The binder covers a largely hydrophobic surface of the Eco47II restriction endonuclease, formed by several helices and bordered by loops and charged side chains. It is a 65-residue minibinder with two helices, the second of which makes most of the contacts.

Target sequence: MNDNKYLTFITDEHLLYCISNLHSAYLKARSNVTKKNFYSNKVDTIKLTFDAKFNDIDEENLIQAEILRQIDKSFNNSIGTFHEQILGGIDGFEIGNLSGFDVKAADDTLFADIKNKHNTMNSSSAESLFQKLARYADNYKQAKCYWVQILAKGSFNERWTGEINGKEYSHSRVFKISGDQFYALLTGQEDALYQLYKVLPLAIENYLSSLNQQVASTKNSALDEIKSETIVSERSILDQITVENYGYYFGFDKL

Starting design: ESEARREARAQLERLEARLRELLRQLSDAERSGGPGSEARIEWLLDRIFFTNIMIQFVKDWLRNN

Folding the sequences together gives this model.
């Protein structure tokens, strides 16, 4: 009998563990921000997406925006790791670190390399990945091998064929697959990725409510250093953090 | 438009509204500065982070569907 509150394809404990790892990565990234790191990366604030980010932000909002940019810089890696951990908790599957894959079936019938970016790999990286997948498919005659594009536009599951780096590649058991279809494949549930997105707000709130709050000192180091520099105008930095400025960063943008 | 897309857009609107309210509360907590403000600020920052994460997940889903 399935007693899980959140999802049928992974345990509650596993889901909350994955959420805790995402939170720990955020806290670590935040604690590594310092005044020195901020000044060295000041030019890079323009590289955040324009319609959500920082063009009219005063100095404190720029510092807070840089803290969030440092966190966002690791965002795709953190999201990708979250997906790998979720998928590795599905019965019959595991994180494939020893095999050099991100996820594998425990019975060696599936090997998957997960990419968490919208862009395709360059030709050299794509060729190397295809050759690795084809080699594993040849060595494991019952295996299907996947290039998983977690954040790809669209929904697909198809053989990976065509020209890569000027050479024609094809293998009957090497595929490219979108994130939603990969979740469906591993869980047997067509809408598994949608189910995950629907349940996350409740699971996150339950995690945070259970959390010990005694790590407060690690989150404000950059702001504390900047406050000491702005003692003359002590209210200007914190009082200028407003909904209008962080609204651009936190998704009040147009798409 | 499918029912799932309408639900996702409605959830996105709710998450964005929650983010605005959390940011307003953060501004108030920074100005107050009294006992417990550090714990309140920590509570708010964690929820701001995860609310933004949820917004991105819903936006990614809407992009694919």
């Amino acid at each position: 009998m399935n007693d899980n509150k959140y999802l049928t394809f992974i345990t509650d404990e596993h889901l909350l563990y994955c959420i805790s790892n995402l939170h720990s990565a955020y806290l670590k990234a935040r604690s590594n921000v310092t005044k020195k790191n901020f000044y060295s990366n000041k030019v890079d604030t323009i590289k955040l997406t324009f319609d959500a980010k920082f063009n009219d932000i005063d100095e404190e909002n720029l510092i807070q925006a840089e803290i969030l940019r440092q966190i966002d810089k690791s965002f795709n890696n953190s999201i990708g790791t979250f997906h790998e951990q979720i998928l590795g908790g599905i019965d019959g599957f595991e994180i494939g670190n020893l095999s050099g894959f991100d996820v594998k079936a425990a019975d060696d019938t599936l090997f998957a390399d997960i990419k968490n970016k919208h862009n395709t790999m360059n030709s050299s990286s794509a060729e190397s990945l295809f050759q690795k997948l084809a080699r594993y498919a040849d060595n494991y005659k019952q295996a299907k091998c996947y290039w998983v594009q977690i954040l790809a536009k669209g929904s697909f599951n198809e053989r990976w064929t065509g020209e890569i780096n000027g050479k024609e590649y094809s293998h009957s058991r090497v595929f490219k697959i979108s994130g939603d279809q990969f979740y469906a494949l591993l869980t047997g549930q067509e809408d598994a990725l949608y189910q995950l997105y629907k349940v996350l707000p409740l699971a996150i709130e339950n995690y945070l409510s259970s959390l010990n709050q005694q790590v407060a000192s690690t989150k404000n180091s950059a702001l504390d250093e900047i406050k000491s520099e702005t003692i003359v105008s002590e209210r200007s930095i914190l009082d200028q953090i407003t909904v209008e400025n962080y609204g651009y960063y936190f998704g009040f943008d147009k798409l | 438009e499918s029912e799932a897309r309408r639900e996702a857009r409605a959830q996105l609107e709710r998450l964005e509204a929650r983010l605005r309210e959390l940011l307003r509360q953060l501004s108030d907590a920074e100005r107050s500065g009294g006992p417990g403000s550090e714990a309140r600020i920590e509570w708010l920052l964690d929820r701001i982070f995860f609310t933004n994460i949820m917004i991105q997940f819903v936006k990614d889903w809407l992009r694919n569907n």

All structures and binding effects described here are computed, so they remain unmeasured predictions however plausible they seem. Every substitution is in the binder, and each mutant is compared with the baseline, the best design up to that point.

The first mutant changes phenylalanine 49 to tyrosine, isoleucine 53 to tyrosine and methionine 54 to arginine, and predicted binding is greatly reduced. In the baseline, these positions rest against target Leu22, Tyr26, Ile79, Leu200, Pro201 and Ile204. The mutant cannot be placed reliably, but burying hydroxyls and a charge on so nonpolar a surface is probably costly.

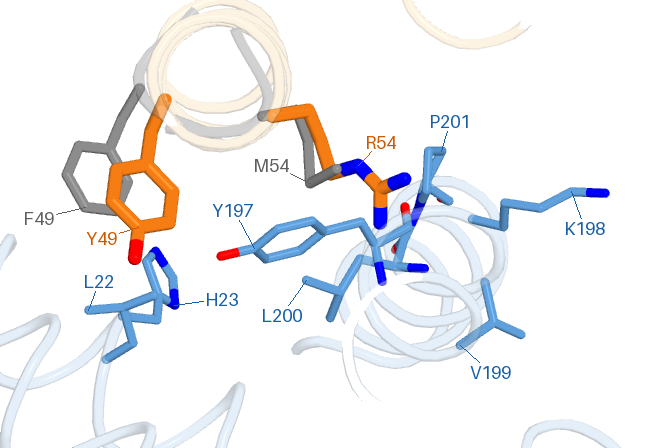
Methionine 54 to arginine and phenylalanine 49 to tyrosine, overlaid on the baseline pose near target Leu22 and Leu200, with old side chains gray, new ones orange and target residues blue. Only one of the repeated predictions is pictured each time, with dashes for its possible hydrogen bonds; the description keeps to bonds found in a majority of the models.

Changing alanine 4 to tyrosine and serine 27 to arginine gives a predicted gain. Ala4 touches only target Tyr194, whereas Tyr4 also reaches target Asp191 and hydrogen-bonds to it. Arg27 meets target Asn61, where serine had no stable partner. The binder shifts, bringing its Asn64 against target Asp180. Either longer side chain may contribute, and both enter the baseline.

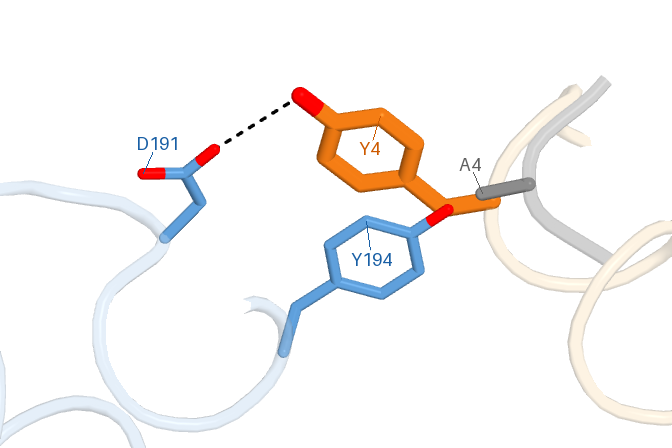
Alanine 4 to tyrosine, beside target Asp191 and Tyr194.

Tyrosine 4 to alanine, paired with tryptophan 61 to phenylalanine, brings a large predicted loss. Ala4 gives up the bond to target Asp191. Trp61 lies against target Leu193, Tyr194 and Tyr197, but the smaller phenylalanine holds none of them in the shifted pose. Both substitutions take aromatic bulk from the same patch, so their costs may compound.

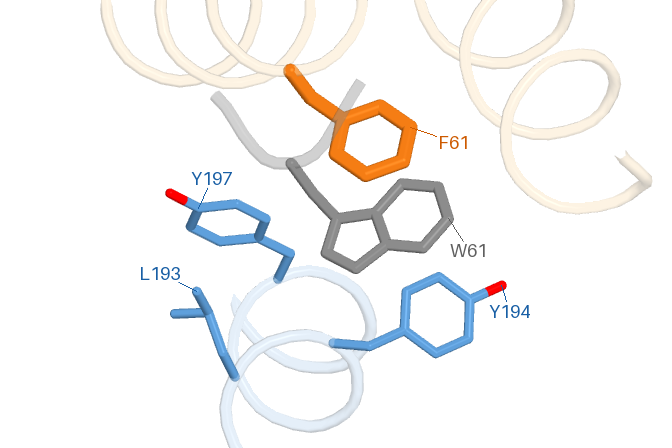
Tryptophan 61 to phenylalanine, with target Leu193, Tyr194 and Tyr197.

Leucine 26 to histidine with leucine 45 to tyrosine is predicted to impair binding. Both leucines lie near target Leu68; both replacements hydrogen-bond to target Gln64, and Tyr45 also leans on target Arg30 and Leu68. Farther away, binder Arg63 loses a backbone hydrogen bond to target Gly154, and binder Asn64 leaves target Asp180. These losses may outweigh the new polar contacts.

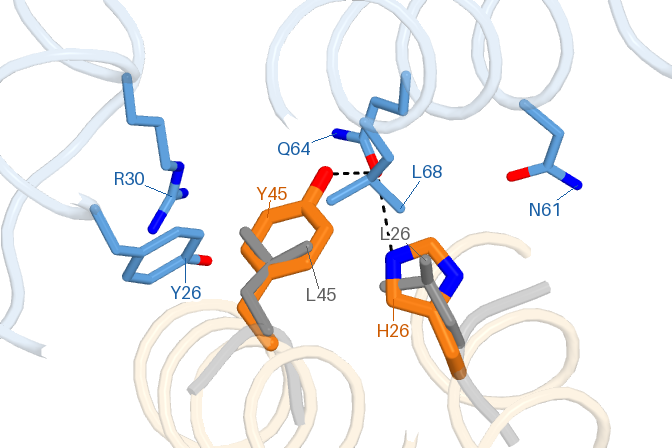
Leucine 45 to tyrosine and leucine 26 to histidine, near target Arg30, Gln64 and Leu68.

With asparagine 64 to tyrosine alone, predicted binding is reduced. Asparagine hydrogen-bonds to the backbone of target Ala152, while tyrosine merely lies along the target loop from Leu151 to Lys153. The binder moves, and its Ile53 and Arg63 lose contacts too. This loop seems better served by an amide than by a bulky ring.

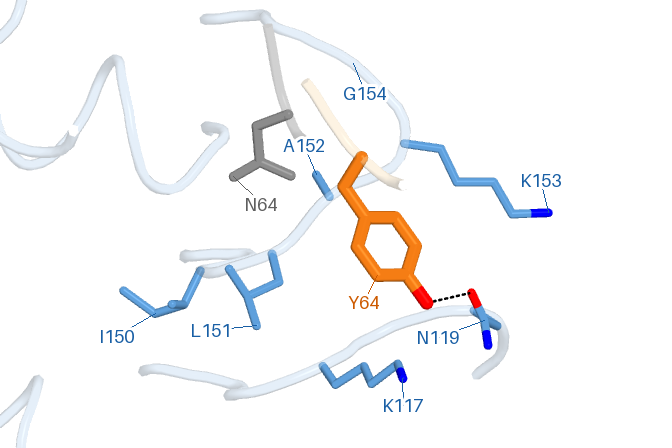
Asparagine 64 to tyrosine, along target Leu151, Ala152 and Lys153.

The next mutant takes arginine 27 to valine and phenylalanine 57 to tryptophan, for a predicted loss. Val27 trades target Asn61 for target Glu60 and Gln64. Trp57 keeps the phenylalanine's target partners, Ile79, Phe82 and Leu200, and adds Leu22 and Tyr197. However, the pose shifts and binder Trp61, Arg63 and Asn64 all shed contacts. The larger ring may displace the end of the helix, though its effect is not isolated.

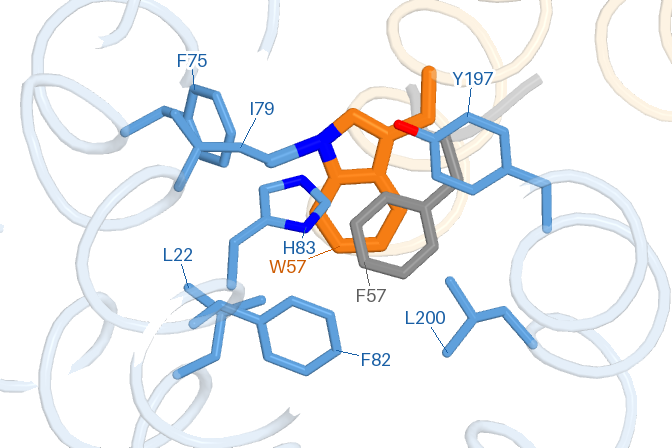
Phenylalanine 57 to tryptophan, among target Ile79, Phe82, Tyr197 and Leu200.

Predicted binding is sharply reduced by tyrosine 4 to leucine with aspartate 46 to serine. In the baseline, Tyr4 hydrogen-bonds to target Asp191, while Asp46 bonds to target His23 and touches target Leu208. Leucine cannot make the tyrosine's bond and serine offers little packing surface, but without a trustworthy model of the complex the cause stays open.

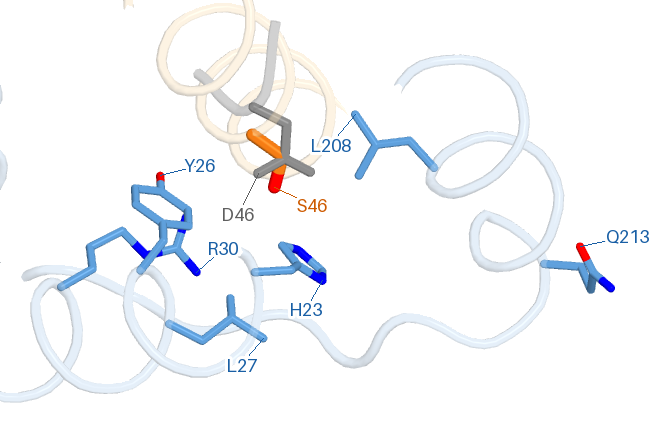
Aspartate 46 to serine, near target His23, Tyr26 and Leu208.

Glutamate 42 to aspartate plus phenylalanine 50 to methionine is predicted to impair binding severely. Glu42 forms a salt bridge with target Arg30, and Phe50 sits among target Ile19, Leu22, His23, Ile204 and Leu208. No dependable pose emerges for the mutant. A flexible methionine may fill that hollow less well than a ring, and the shorter acid may fall short of its partner.

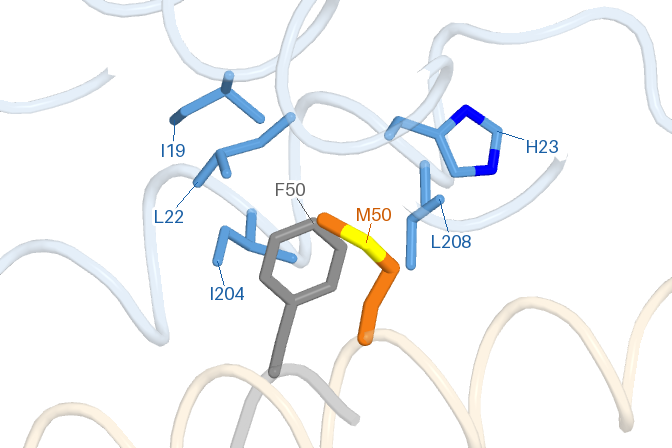
Phenylalanine 50 to methionine, among target Leu22, His23 and Ile204.

When the only substitution is asparagine 64 to glutamine, predicted binding is improved. Binder Gln64 keeps the hydrogen bond to the backbone of target Ala152 and adds bonds to the backbones of target Ile150 and Asp180. An extra methylene apparently carries the amide to where it can use more of its bonding capacity. The glutamine joins the baseline.

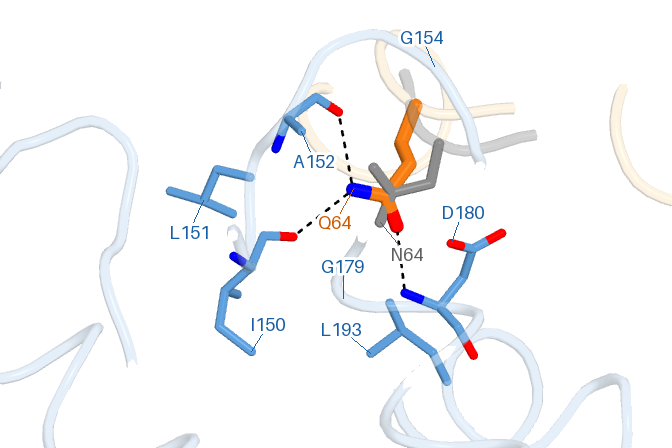
Asparagine 64 to glutamine, with target Ile150, Ala152 and Asp180.

Arginine 31 to histidine, asparagine 52 to isoleucine and arginine 63 to glutamate together leave predicted binding about unchanged. His31 loses a glancing contact with target Asp58. Ile52 settles against target Phe75 and Tyr246, where asparagine only grazed target Asp72. Position 63 exchanges packing against target Lys153 for a backbone bond to target Gly154. These effects may be small or may cancel, and the baseline stays.

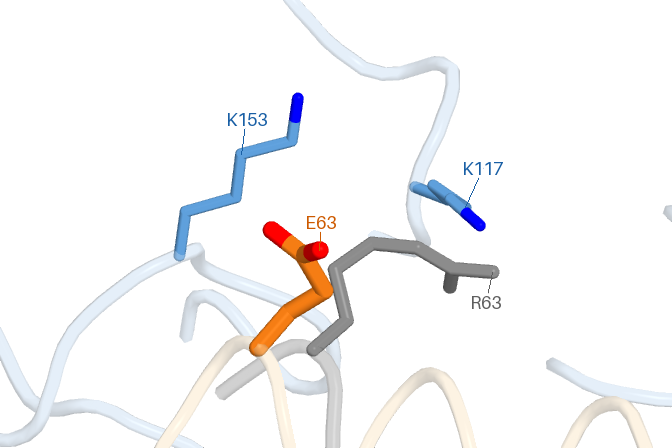
Arginine 63 to glutamate, near target Lys117 and Lys153.

Combining glutamate 42 to alanine, leucine 45 to glutamate and glutamine 64 to asparagine produces a predicted loss. The salt bridge to target Arg30 passes from position 42 to Glu45, while Asn64 only brushes the target loop, without the glutamine's backbone bonds. Since glutamine outperforms asparagine when compared alone, the shorter amide is a likely contributor.

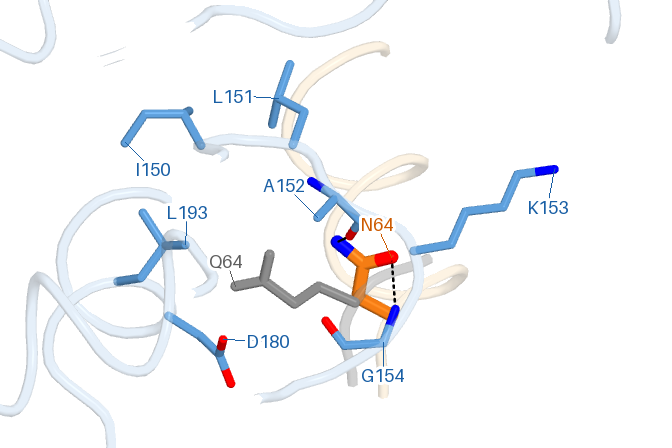
Glutamine 64 to asparagine, beside target Ile150, Ala152 and Asp180.

A mutant carrying leucine 45 to glutamate, aspartate 46 to proline and valine 58 to leucine is predicted to improve binding. Glu45 takes over the salt bridge to target Arg30 from binder Glu42, at a site where leucine made only faint contact. Pro46 gives up the hydrogen bond to target His23 and fits against target Tyr26 and Leu208, which may suit its compact, nonpolar ring. Leu58 just reaches target Tyr197.

As the pose adjusts, binder Leu15 meets target Pro201 and binder Phe49 meets target Ile71, while binder Phe50 exchanges target Ile19 and Leu208 for Tyr26. No single substitution can claim the gain, and all three are carried forward.

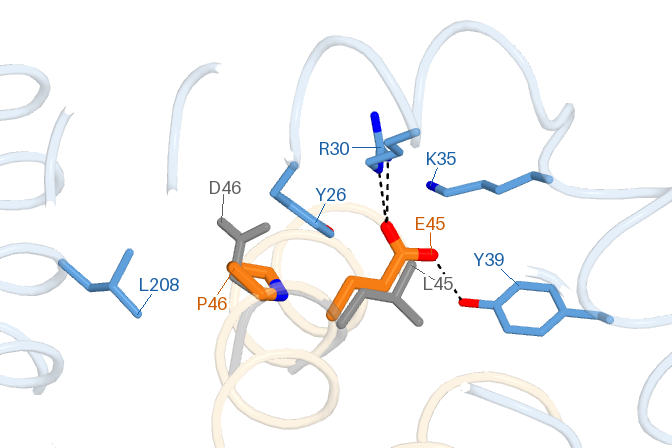
Aspartate 46 to proline and leucine 45 to glutamate near target Tyr26, Arg30 and Leu208, with the old binder overlaid on the new pose.

After alanine 17 to isoleucine and leucine 19 to phenylalanine, predicted binding is essentially unchanged. Neither first-helix position holds a lasting contact with the target before or after, so the added bulk presumably has nothing to engage. Neither substitution is kept.

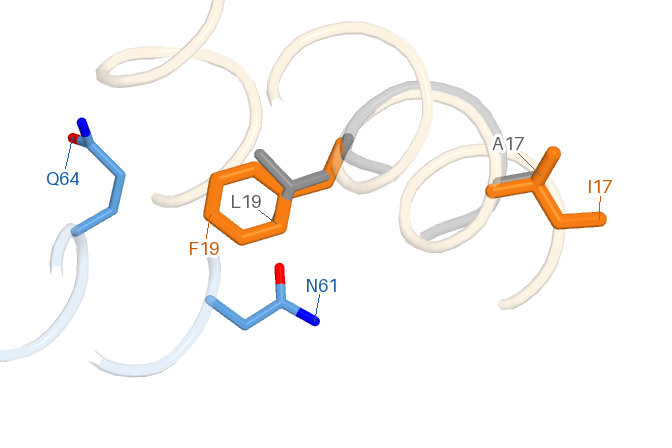
Leucine 19 to phenylalanine and alanine 17 to isoleucine, with target Asn61 and Gln64 and the old binder overlaid on the new pose.

Tryptophan 43 to histidine makes no clear difference to predicted binding. Trp43 lies against target Asn212 and hydrogen-bonds to it; histidine does neither, and binder Arg47 loses its bond there too. New links from binder Glu38 to target Lys219 and from binder Asn65 to target Asp180 may compensate, or the lost contacts may matter little. The baseline retains tryptophan.

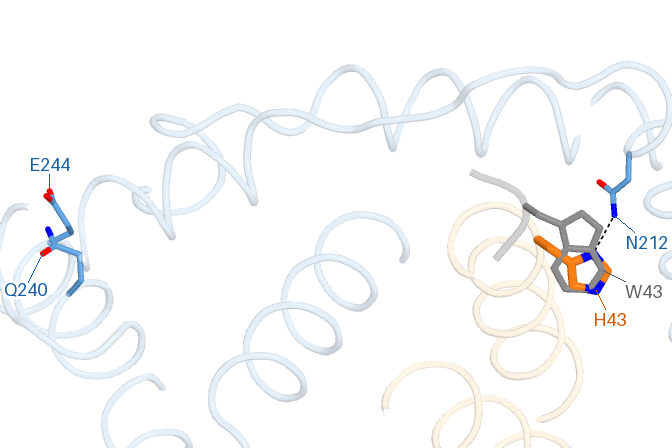
Tryptophan 43 to histidine, with target Asn212, Gln240 and Glu244.

With arginine 18 to lysine, asparagine 52 to glutamine and isoleucine 53 to leucine, predicted binding stays about level. Lys18 drops the arginine's salt bridge to target Glu205, and position 52 remains unengaged. Leu53 keeps target Phe75 and adds target Ile79, possibly offsetting the lost charge pair. The baseline stands.

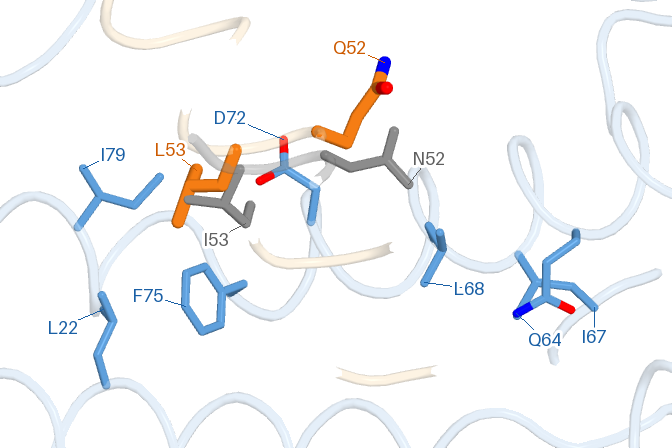
Isoleucine 53 to leucine and asparagine 52 to glutamine, near target Asp72, Phe75 and Ile79.

The best design overall differs from the start by Tyr4, Arg27, Glu45, Pro46, Leu58 and Gln64. Its predicted binding is greatly improved, and its interface is modelled with confidence.

Final design: ESEYRREARAQLERLEARLRELLRQLRDAERSGGPGSEARIEWLEPRIFFTNIMIQFLKDWLRQN

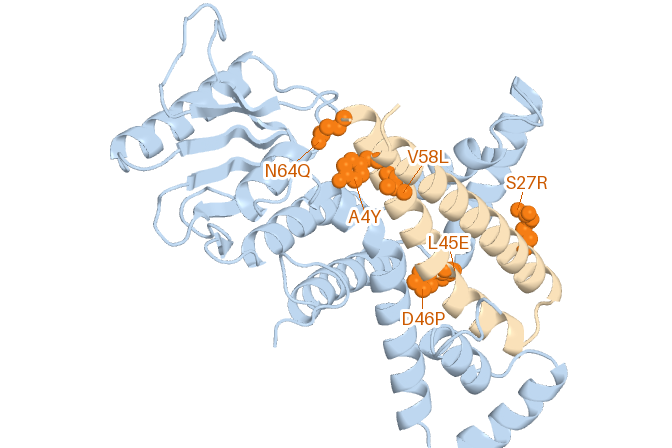
The final complex, with the target pale blue, the binder pale orange and side chains that differ from the start as orange spheres.

On this target, the predictions favor a hydrophobic face along the binder's second helix. Aromatic Phe49 and Phe50 cover the region of target Leu22, Tyr26 and Phe75, with isoleucine or leucine beside them at position 53. Binder Met54 and Phe57 meet target Leu200, and the broad ring of binder Trp61 spans target Leu193, Tyr194 and Tyr197.

Around that core, they favor polar groups with enough reach, most clearly glutamine at binder position 64 for the backbone around target Ala152. Supported only in combination are tyrosine at 4 for target Asp191 and Tyr194, an acid at 45 for target Arg30, and proline at 46 for target Tyr26 and Leu208.

The predictions argue against tyrosine at binder position 64. Less directly, since these substitutions come in groups, they argue against adding polarity or charge to the core, shrinking residues 4 and 61, removing the ring at 50 or enlarging the one at 57. They also discourage extra local contacts that come at the expense of the binder's hold on the target loop around Ala152.